Tuning an antibody Fv against a phage tail assembly protein

The site on this Campylobacterales phage tail assembly protein posed a problem of mixed chemistry. Greasy helical side chains lay among lysines, arginines and an aspartate, and a binder had to cover the former without stranding the charges. All structures and binding outcomes here were computed, and none was measured.

The target: MARKAKVIKFEEPIIVGGKEIKEVSMRVPKGKDLKAVSHIVDTHERDMTMVSNLCDLNATMNDFDEMDGKELQQLKKELIVFLT

The starting Fv: VH: QVQLQESGPGLVKPSETLSLTCAVSGYSISDDHYLGWIRQPPGKGLEWIGSIIFGEFTYYNPSLKSRVTISVDTSKNQFSLKLSSVTAADTAVYYCAGRRIGEPGKENWGQGTLVTVSS VL: QSVLTQPPSVSAAPGQKVTISCSGSSSNKDLGLISWYQQLPGTAPKKLIYDASKRPSGIPDRFSGSKSGTSATLGITGLQTGDEADYYCGTVDSSLIHVFGGGTKLEIK

In silico complex, binder last:
């Protein structure tokens, strides 16, 4: 049975680790994904770390800090959809 | 057909603990379900009480947090609400609701059960 | 804490169109993930809209939703007497805290 991963396509590519990325696949979160970020106090850092893990981005917080706001909000919205 | 059904005492005395159970049929509760409790005082609006995800991680309305416990019993295919130290302000219709995570359009609600807090 | 403001009531005639607004406080830059619920008298709420504009299976397309800034709107066209109900917006944020609006009573005249 295939998992219900969500493909997120960007209007403008995001840059992660110096590479242009036009789309990502966000996997369905499990309890271990929540546990892996539970120690992070800052809510923004927690959310972005979780996005990076679920999308297999290996992104730094600087990669997110330099990301265009539209694509950043697109990722945050999809995270909330998956958690709720 | 998915069905959620609340059960528990309809009358609870002040200072006691309100305890409700939601029985789920039509699917097995698993660690990929998002389950919650919502209440509605008579003639008033909806108030989210709390949720449990992955059978373990709980999130509670800050105004109720110190008094609320939500838990899952997968062997009975049920999840529960306990609300401690109740007052008349806790009189409401209590609803349970649930869905799989990532499927917000496939949400099911129970029919609701009135709990009255009175001496 | 987030607050969602809805008008207490709206009214319209059968066959007409109505909109119901849902506004966040000025301290909430992002409304979060918006849903809309219909509550017919004596029944449990039913989700009409999720993710601001998407309809669950079985919800007719005369129900629509949109979001702009800190405001969201539920639109209902082709009003029927069976649409007389209370309508709630709800949001969830990244901390998984849920908030409902105060509700809007729709009267069909």
């Amino acid at each position: 049975m295939a998992r219900k991963a969500k493909v997120i396509k960007f209007e403008e590519p995001i840059i992660v680790g110096g590479k242009e990325i036009k789309e990502v696949s966000m996997r369905v979160p499990k309890g271990k994904d929540l546990k892996a970020v539970s120690h992070i106090v800052d809510t923004h850092e927690r959310d972005m770390t979780m996005v990076s893990n679920l999308c297999d981005l290996n992104a730094t917080m600087n990669d997110f800090d330099e990301m265009d706001g539209k694509e950043l909000q697109q990722l945050k919205k999809e995270l909330i959809v998956f958690l709720t | 057909q998915v069905q959620l059904q609340e059960s528990g005492p309809g009358l609870v005395k002040p200072s006691e603990t309100l305890s409700l159970t939601c029985a789920v049929s039509g699917y097995s509760i698993s660690d990929d379900h998002y389950l919650g409790w919502i209440r509605q005082p008579p003639g008033k609006g909806l108030e989210w009480i709390g949720s449990i995800i992955f059978g373990e991680f709980t999130y509670y309305n800050p105004s109720l947090k110190s008094r609320v416990t939500i838990s899952v019993d997968t062997s009975k295919n049920q999840f529960s609400l306990k609300l401690s130290s109740v007052t008349a302000a806790d009189t409401a219709v209590y609803y349970c609701a649930g869905r799989r995570i990532g499927e917000p359009g496939k949400e099911n609600w129970g029919q609701g059960t009135l709990v009255t807090v009175s001496s | 804490q987030s607050v969602l403001t809805q008008p207490p009531s709206v009214s319209a005639a059968p066959g007409q169109k109505v909109t119901i607004s849902c506004s966040g406080s000025s301290s909430n830059k992002d409304l979060g993930l918006i849903s809309w619920y219909q509550q017919l008298p004596g029944t449990a709420p039913k989700k009409l809209i999720y993710d601001a504009s998407k309809r669950p299976s079985g919800i007719p397309d005369r129900f629509s939703g949109s979001k702009s800034g800190t405001s969201a709107t539920l639109g209902i066209t082709g009003l029927q007497t069976g649409d007389e109900a209370d309508y709630y917006c709800g949001t969830v944020d990244s901390s998984l805290i849920h908030v409902f609006g105060g509700g809007t009573k729709l009267e069909i005249k």

Binder residues are marked HC or LC for heavy or light chain, numbered sequentially along each; unmarked residues are the target's.

The first mutant was HC F57Y/I101R/P104R. HC Phe57, in CDR-H2, had rested on Leu34; in CDR-H3, HC Ile101 grazed Pro29 and Phe82, and HC Pro104 made no steady contact. The mutant was predicted to perform far better than the starting Fv and became the working design. The pose shifted, and HC Tyr57 lay against Leu34, Val37, Arg46, Met50 and Leu83 while hydrogen bonding to Asp47. HC Arg101 bonded to the backbone of Pro29 and Phe82, and HC Arg104 to Thr84 and the Val81 backbone. All three plausibly helped, though their shares could not be separated.

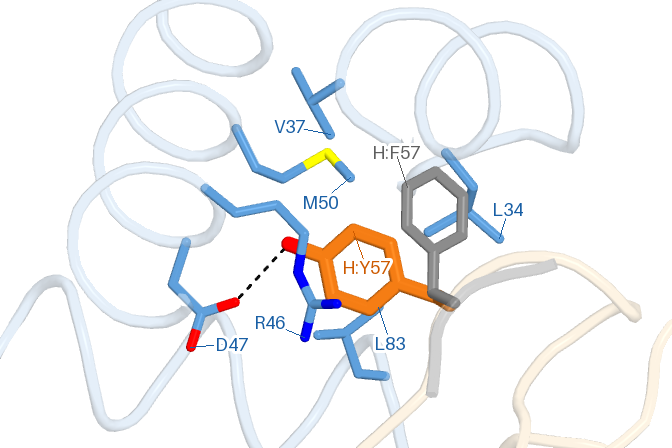
HC F57Y by Leu34, Arg46 and Asp47, with the old binder laid onto the new pose (old side chain gray, new orange, target blue). Each close-up shows one of several predicted models, with close polar atoms joined by dashes; the discussion ignores those that don't recur across predictions.

HC D32Y/Y57F changed a CDR-H1 aspartate that brushed Arg3, along with the tyrosine bonded to Asp47. Predicted affinity fell sharply. HC Tyr32 found no steady partner, and HC Phe57 kept most of the packing but lost Leu83 and the hydrogen bond. The missing hydroxyl was a likely cause, though the lost aspartate could also have mattered.

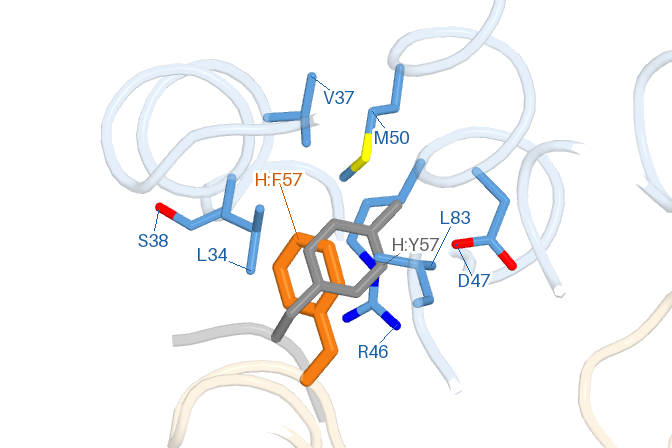
HC Y57F among Leu34, Val37, Arg46, Asp47 and Met50.

Next came HC F54G with LC S94L. HC Phe54 had leaned on Gly31 and Leu34, while LC Ser94, in CDR-L3, skimmed Gln73, Lys76 and Ile80. This mutant was expected to come out ahead, and both swaps were kept. HC Gly54 gave up nearly all contact, but LC Leu94 settled against Gln73, Lys76 and Lys77. Lysine stems are hydrocarbon and probably suited leucine, although the glycine may also have eased its loop.

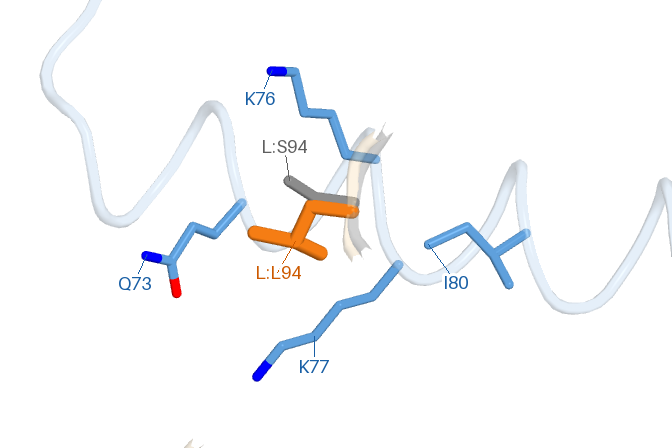
LC S94L beside Gln73, Lys76, Lys77 and Ile80.

HC Y57S with LC V92D replaced the well-surrounded tyrosine and a valine at the edge of Ile80. By prediction, the binder was far inferior to the working design. No reliable pose emerged, but serine presumably could not fill the ring's space, and aspartate made a poor neighbor for isoleucine.

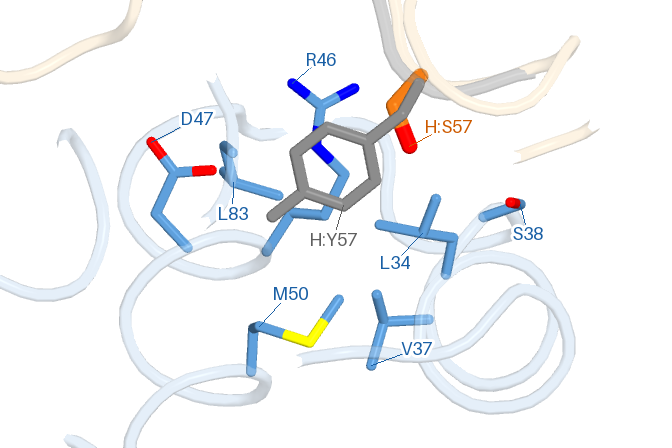
HC Y57S laid onto the working design's pose, near Leu34, Asp47 and Met50.

HC D32R/I53L/Y57E altered the same tyrosine, an aspartate with no steady contact, and an isoleucine lightly touching Leu34 and Leu83. It was predicted to perform far worse. Its pose was too uncertain to read, though a glutamate near Asp47 and hydrophobic side chains would plausibly be unwelcome.

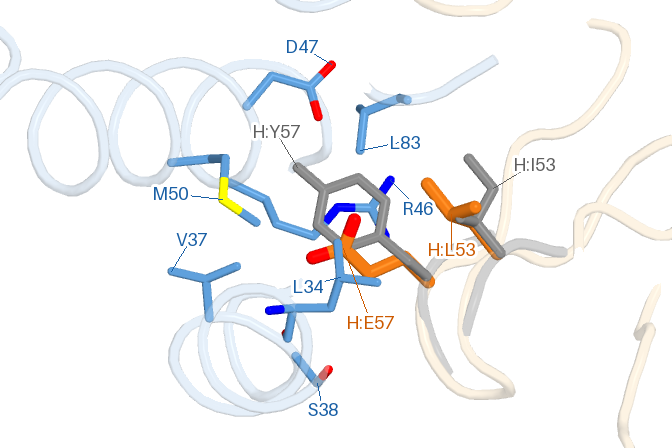
HC Y57E/I53L laid onto the working design's pose, near Leu34, Asp47 and Leu83.

HC R104Q came with LC D30Q/L96Y. HC Arg104 had bonded to Val81 and Thr84, LC Asp30 in CDR-L1 formed a salt bridge with Lys77, and LC Leu96 rested on Ile80. Computed affinity stayed about where it was, and the swaps were dropped. HC Gln104 preserved the hydrogen bonding, but the salt bridge went. LC Tyr96 reached Ile80, Leu83 and Thr84 and bonded to Asp47, while HC Tyr57 lost its own bond there. Gains and losses seemed to cancel.

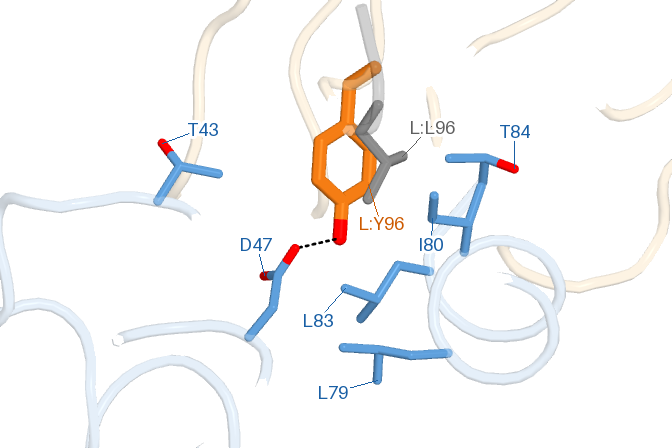
LC L96Y near Asp47, Ile80, Leu83 and Thr84.

HC I53W/Y57Q/Y59R reworked CDR-H2, where the isoleucine grazed Leu34 and Leu83, both tyrosines bonded to Asp47, and HC Tyr59 also covered Thr43. It was expected to finish behind the working design. HC Trp53 added no real contact, and HC Gln57 bonded to Arg46 and the Leu34 backbone but lost the ring's packing. HC Arg59 paired with Asp47 at the price of approaching Arg46. Polar contacts apparently did not repay the lost packing.

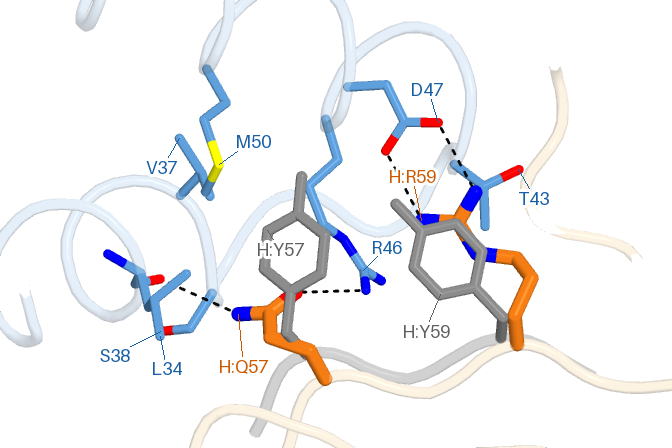
HC Y57Q/Y59R near Leu34, Thr43, Arg46 and Asp47.

HC R101F with LC L94F removed the arginine that held the Pro29 and Phe82 backbone, close to Arg3, and the leucine on Gln73, Lys76 and Lys77. The model made this a far inferior binder. LC Phe94 kept its neighbors and added Ile80, whereas HC Phe101 lay on Leu34 and Leu83 without hydrogen bonds. Those bonds probably outweighed any relief from repulsion by Arg3.

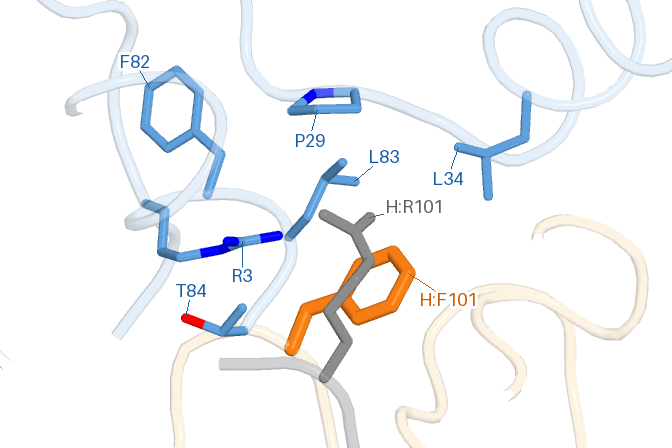
HC R101F near Arg3, Pro29, Leu34, Phe82 and Leu83.

HC R99T/R104Y exchanged two CDR-H3 arginines, both bonded to Thr84 and the latter also to Val81. It was predicted to perform on a par with the working design and was not kept. HC Thr99 lost contact and HC Tyr104 merely rested on Thr84, while HC Asp31 gained a bond to the Gly31 backbone. Neither arginine appeared indispensable.

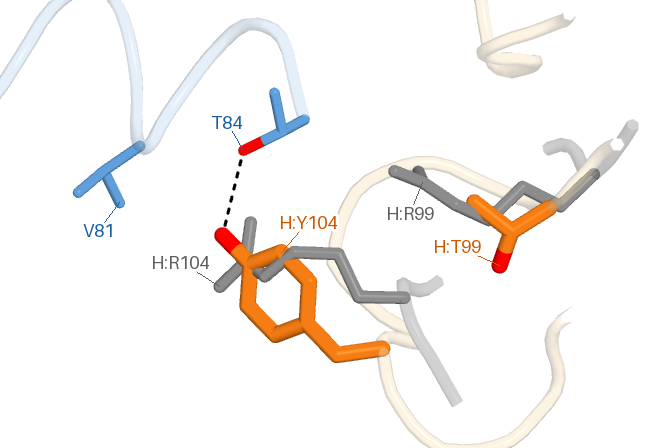
HC R104Y/R99T beside Val81 and Thr84.

HC Y57R/G102N with LC D93N changed the tyrosine on Asp47, a glycine bonded backbone to backbone with Thr84, and an aspartate skimming Ile80. Modelled affinity dropped steeply. HC Asn102 kept the backbone bond and added contact with Val81 and Phe82, and LC Asn93 remained peripheral. HC Arg57 bridged to Asp47 but sat near Arg46 and let go of Leu34, Val37 and Leu83, probably a poor trade.

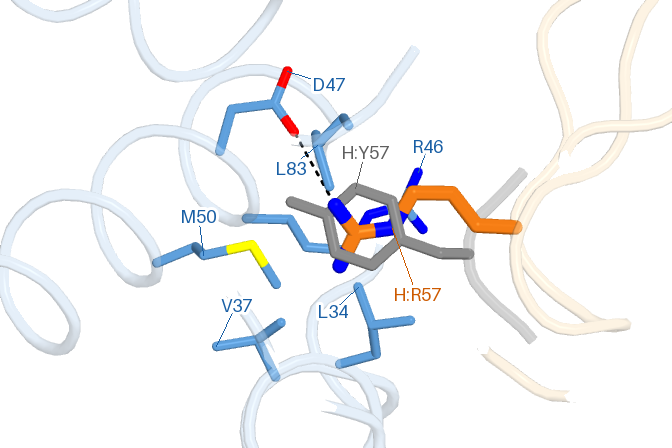
HC Y57R near Leu34, Val37, Arg46, Asp47 and Met50.

HC D32I with LC D93S replaced two aspartates, the first without steady contact and the second just reaching Ile80. The mutant was expected to land far behind. Neither newcomer engaged the target any further, and although HC Arg104 lost its bond to Thr84, the contacts did not explain so large a drop. Negative charge may have helped near this basic site, since every mutant lacking either aspartate did badly, always alongside other swaps.

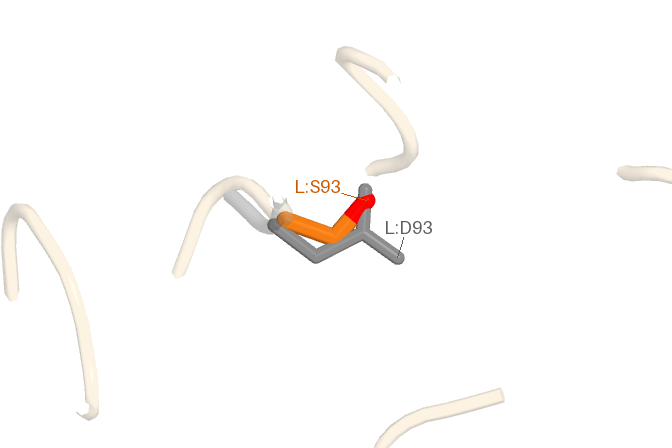
LC D93S, with no target residue close enough to draw.

HC R104L with LC L94S took away the arginine on Val81 and Thr84 and the leucine on the lysine stems. The binder was predicted to be much inferior. HC Leu104 only leaned on Thr84, and LC Ser94 traded its packing for a hydrogen bond to Gln73. Since tyrosine had been tolerated at HC 104 with the same limited contact, suspicion fell more on the serine.

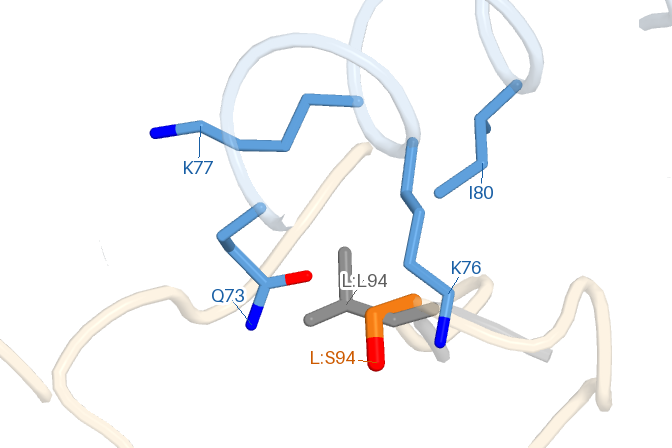
LC L94S beside Gln73, Lys76 and Lys77.

HC R101Y with LC L94M revisited the arginine on Pro29 and Phe82 and the leucine on Gln73, Lys76 and Lys77. In the model it performed far worse. HC Tyr101 touched Arg3 and Leu83 and kept the Pro29 bond, but lost the one to Phe82; LC Met94 slid from Gln73 toward Ile80. Both aromatics at HC 101 had thus lost the Phe82 backbone, a plausible shared cause, though LC 94 changed each time too.

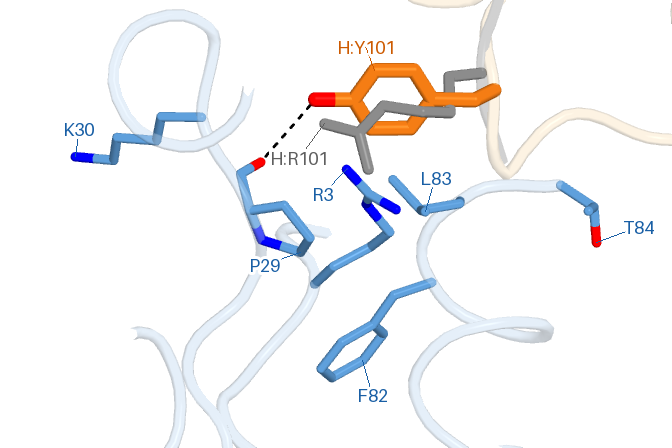
HC R101Y near Arg3, Pro29, Phe82 and Leu83.

HC G55F with LC D30W changed a CDR-H2 glycine without steady contact and the aspartate paired with Lys77. Predicted affinity rose, and this became the working design. HC Phe55 found no steady partner, but LC Trp30 lay against Lys77 and Ile80, and HC Asp32 gained a salt bridge to Arg3. The indole probably offered more than the exposed ion pair had, though an indirect effect of the phenylalanine remained possible.

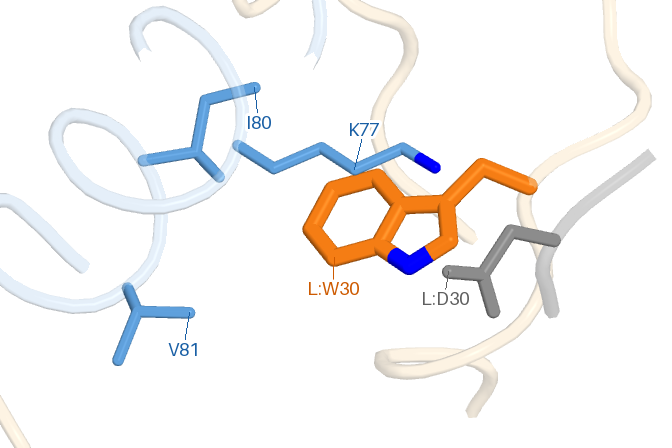
LC D30W beside Lys77, Ile80 and Val81.

HC Y34L/Y59N with LC L94H replaced tyrosines on Thr84 and on Thr43 and Asp47, respectively, plus the leucine on the lysine stems. It was expected to come out level and was not adopted. HC Leu34 still met Thr84, HC Asn59 bonded to Arg46 instead, and LC His94 lay on Gln73, Lys76 and Ile80. Each apparently supplied an adequate substitute contact.

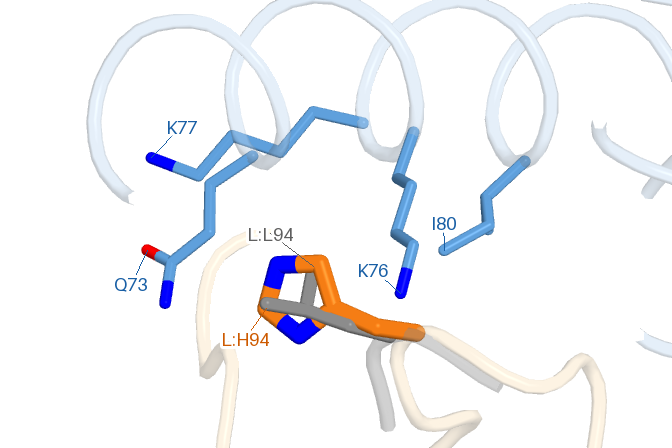
LC L94H beside Gln73, Lys76, Lys77 and Ile80.

The best design therefore carried HC F54G/G55F/F57Y/I101R/P104R and LC D30W/S94L. It was predicted to bind far better than the starting Fv, with a confidently modelled interface.

Its sequence: VH: QVQLQESGPGLVKPSETLSLTCAVSGYSISDDHYLGWIRQPPGKGLEWIGSIIGFEYTYYNPSLKSRVTISVDTSKNQFSLKLSSVTAADTAVYYCAGRRRGERGKENWGQGTLVTVSS VL: QSVLTQPPSVSAAPGQKVTISCSGSSSNKWLGLISWYQQLPGTAPKKLIYDASKRPSGIPDRFSGSKSGTSATLGITGLQTGDEADYYCGTVDLSLIHVFGGGTKLEIK

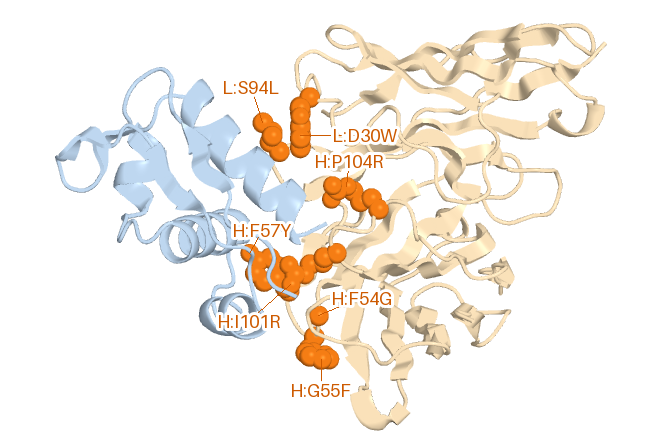
The final complex, target pale blue and binder pale orange, with side chains that differ from the start as orange spheres.

The predictions favored a tyrosine at HC 57, its ring against Leu34, Val37, Arg46 and Met50 and its hydroxyl on Asp47, and an arginine at HC 101 to hold the Pro29 and Phe82 backbone. Along the helix from Gln73 to Ile80 they favored bulk on the lysine stems, with tryptophan at LC 30 and leucine, or perhaps histidine, at LC 94. HC 34, 59, 99 and 104 seemed more forgiving. They disfavored small, charged or hydroxyl-free replacements for HC Tyr57, aromatics at HC 101, a return to serine at LC 94 and, more tentatively, losing HC Asp32 or LC Asp93. Because swaps always came in groups, each preference remained an inference.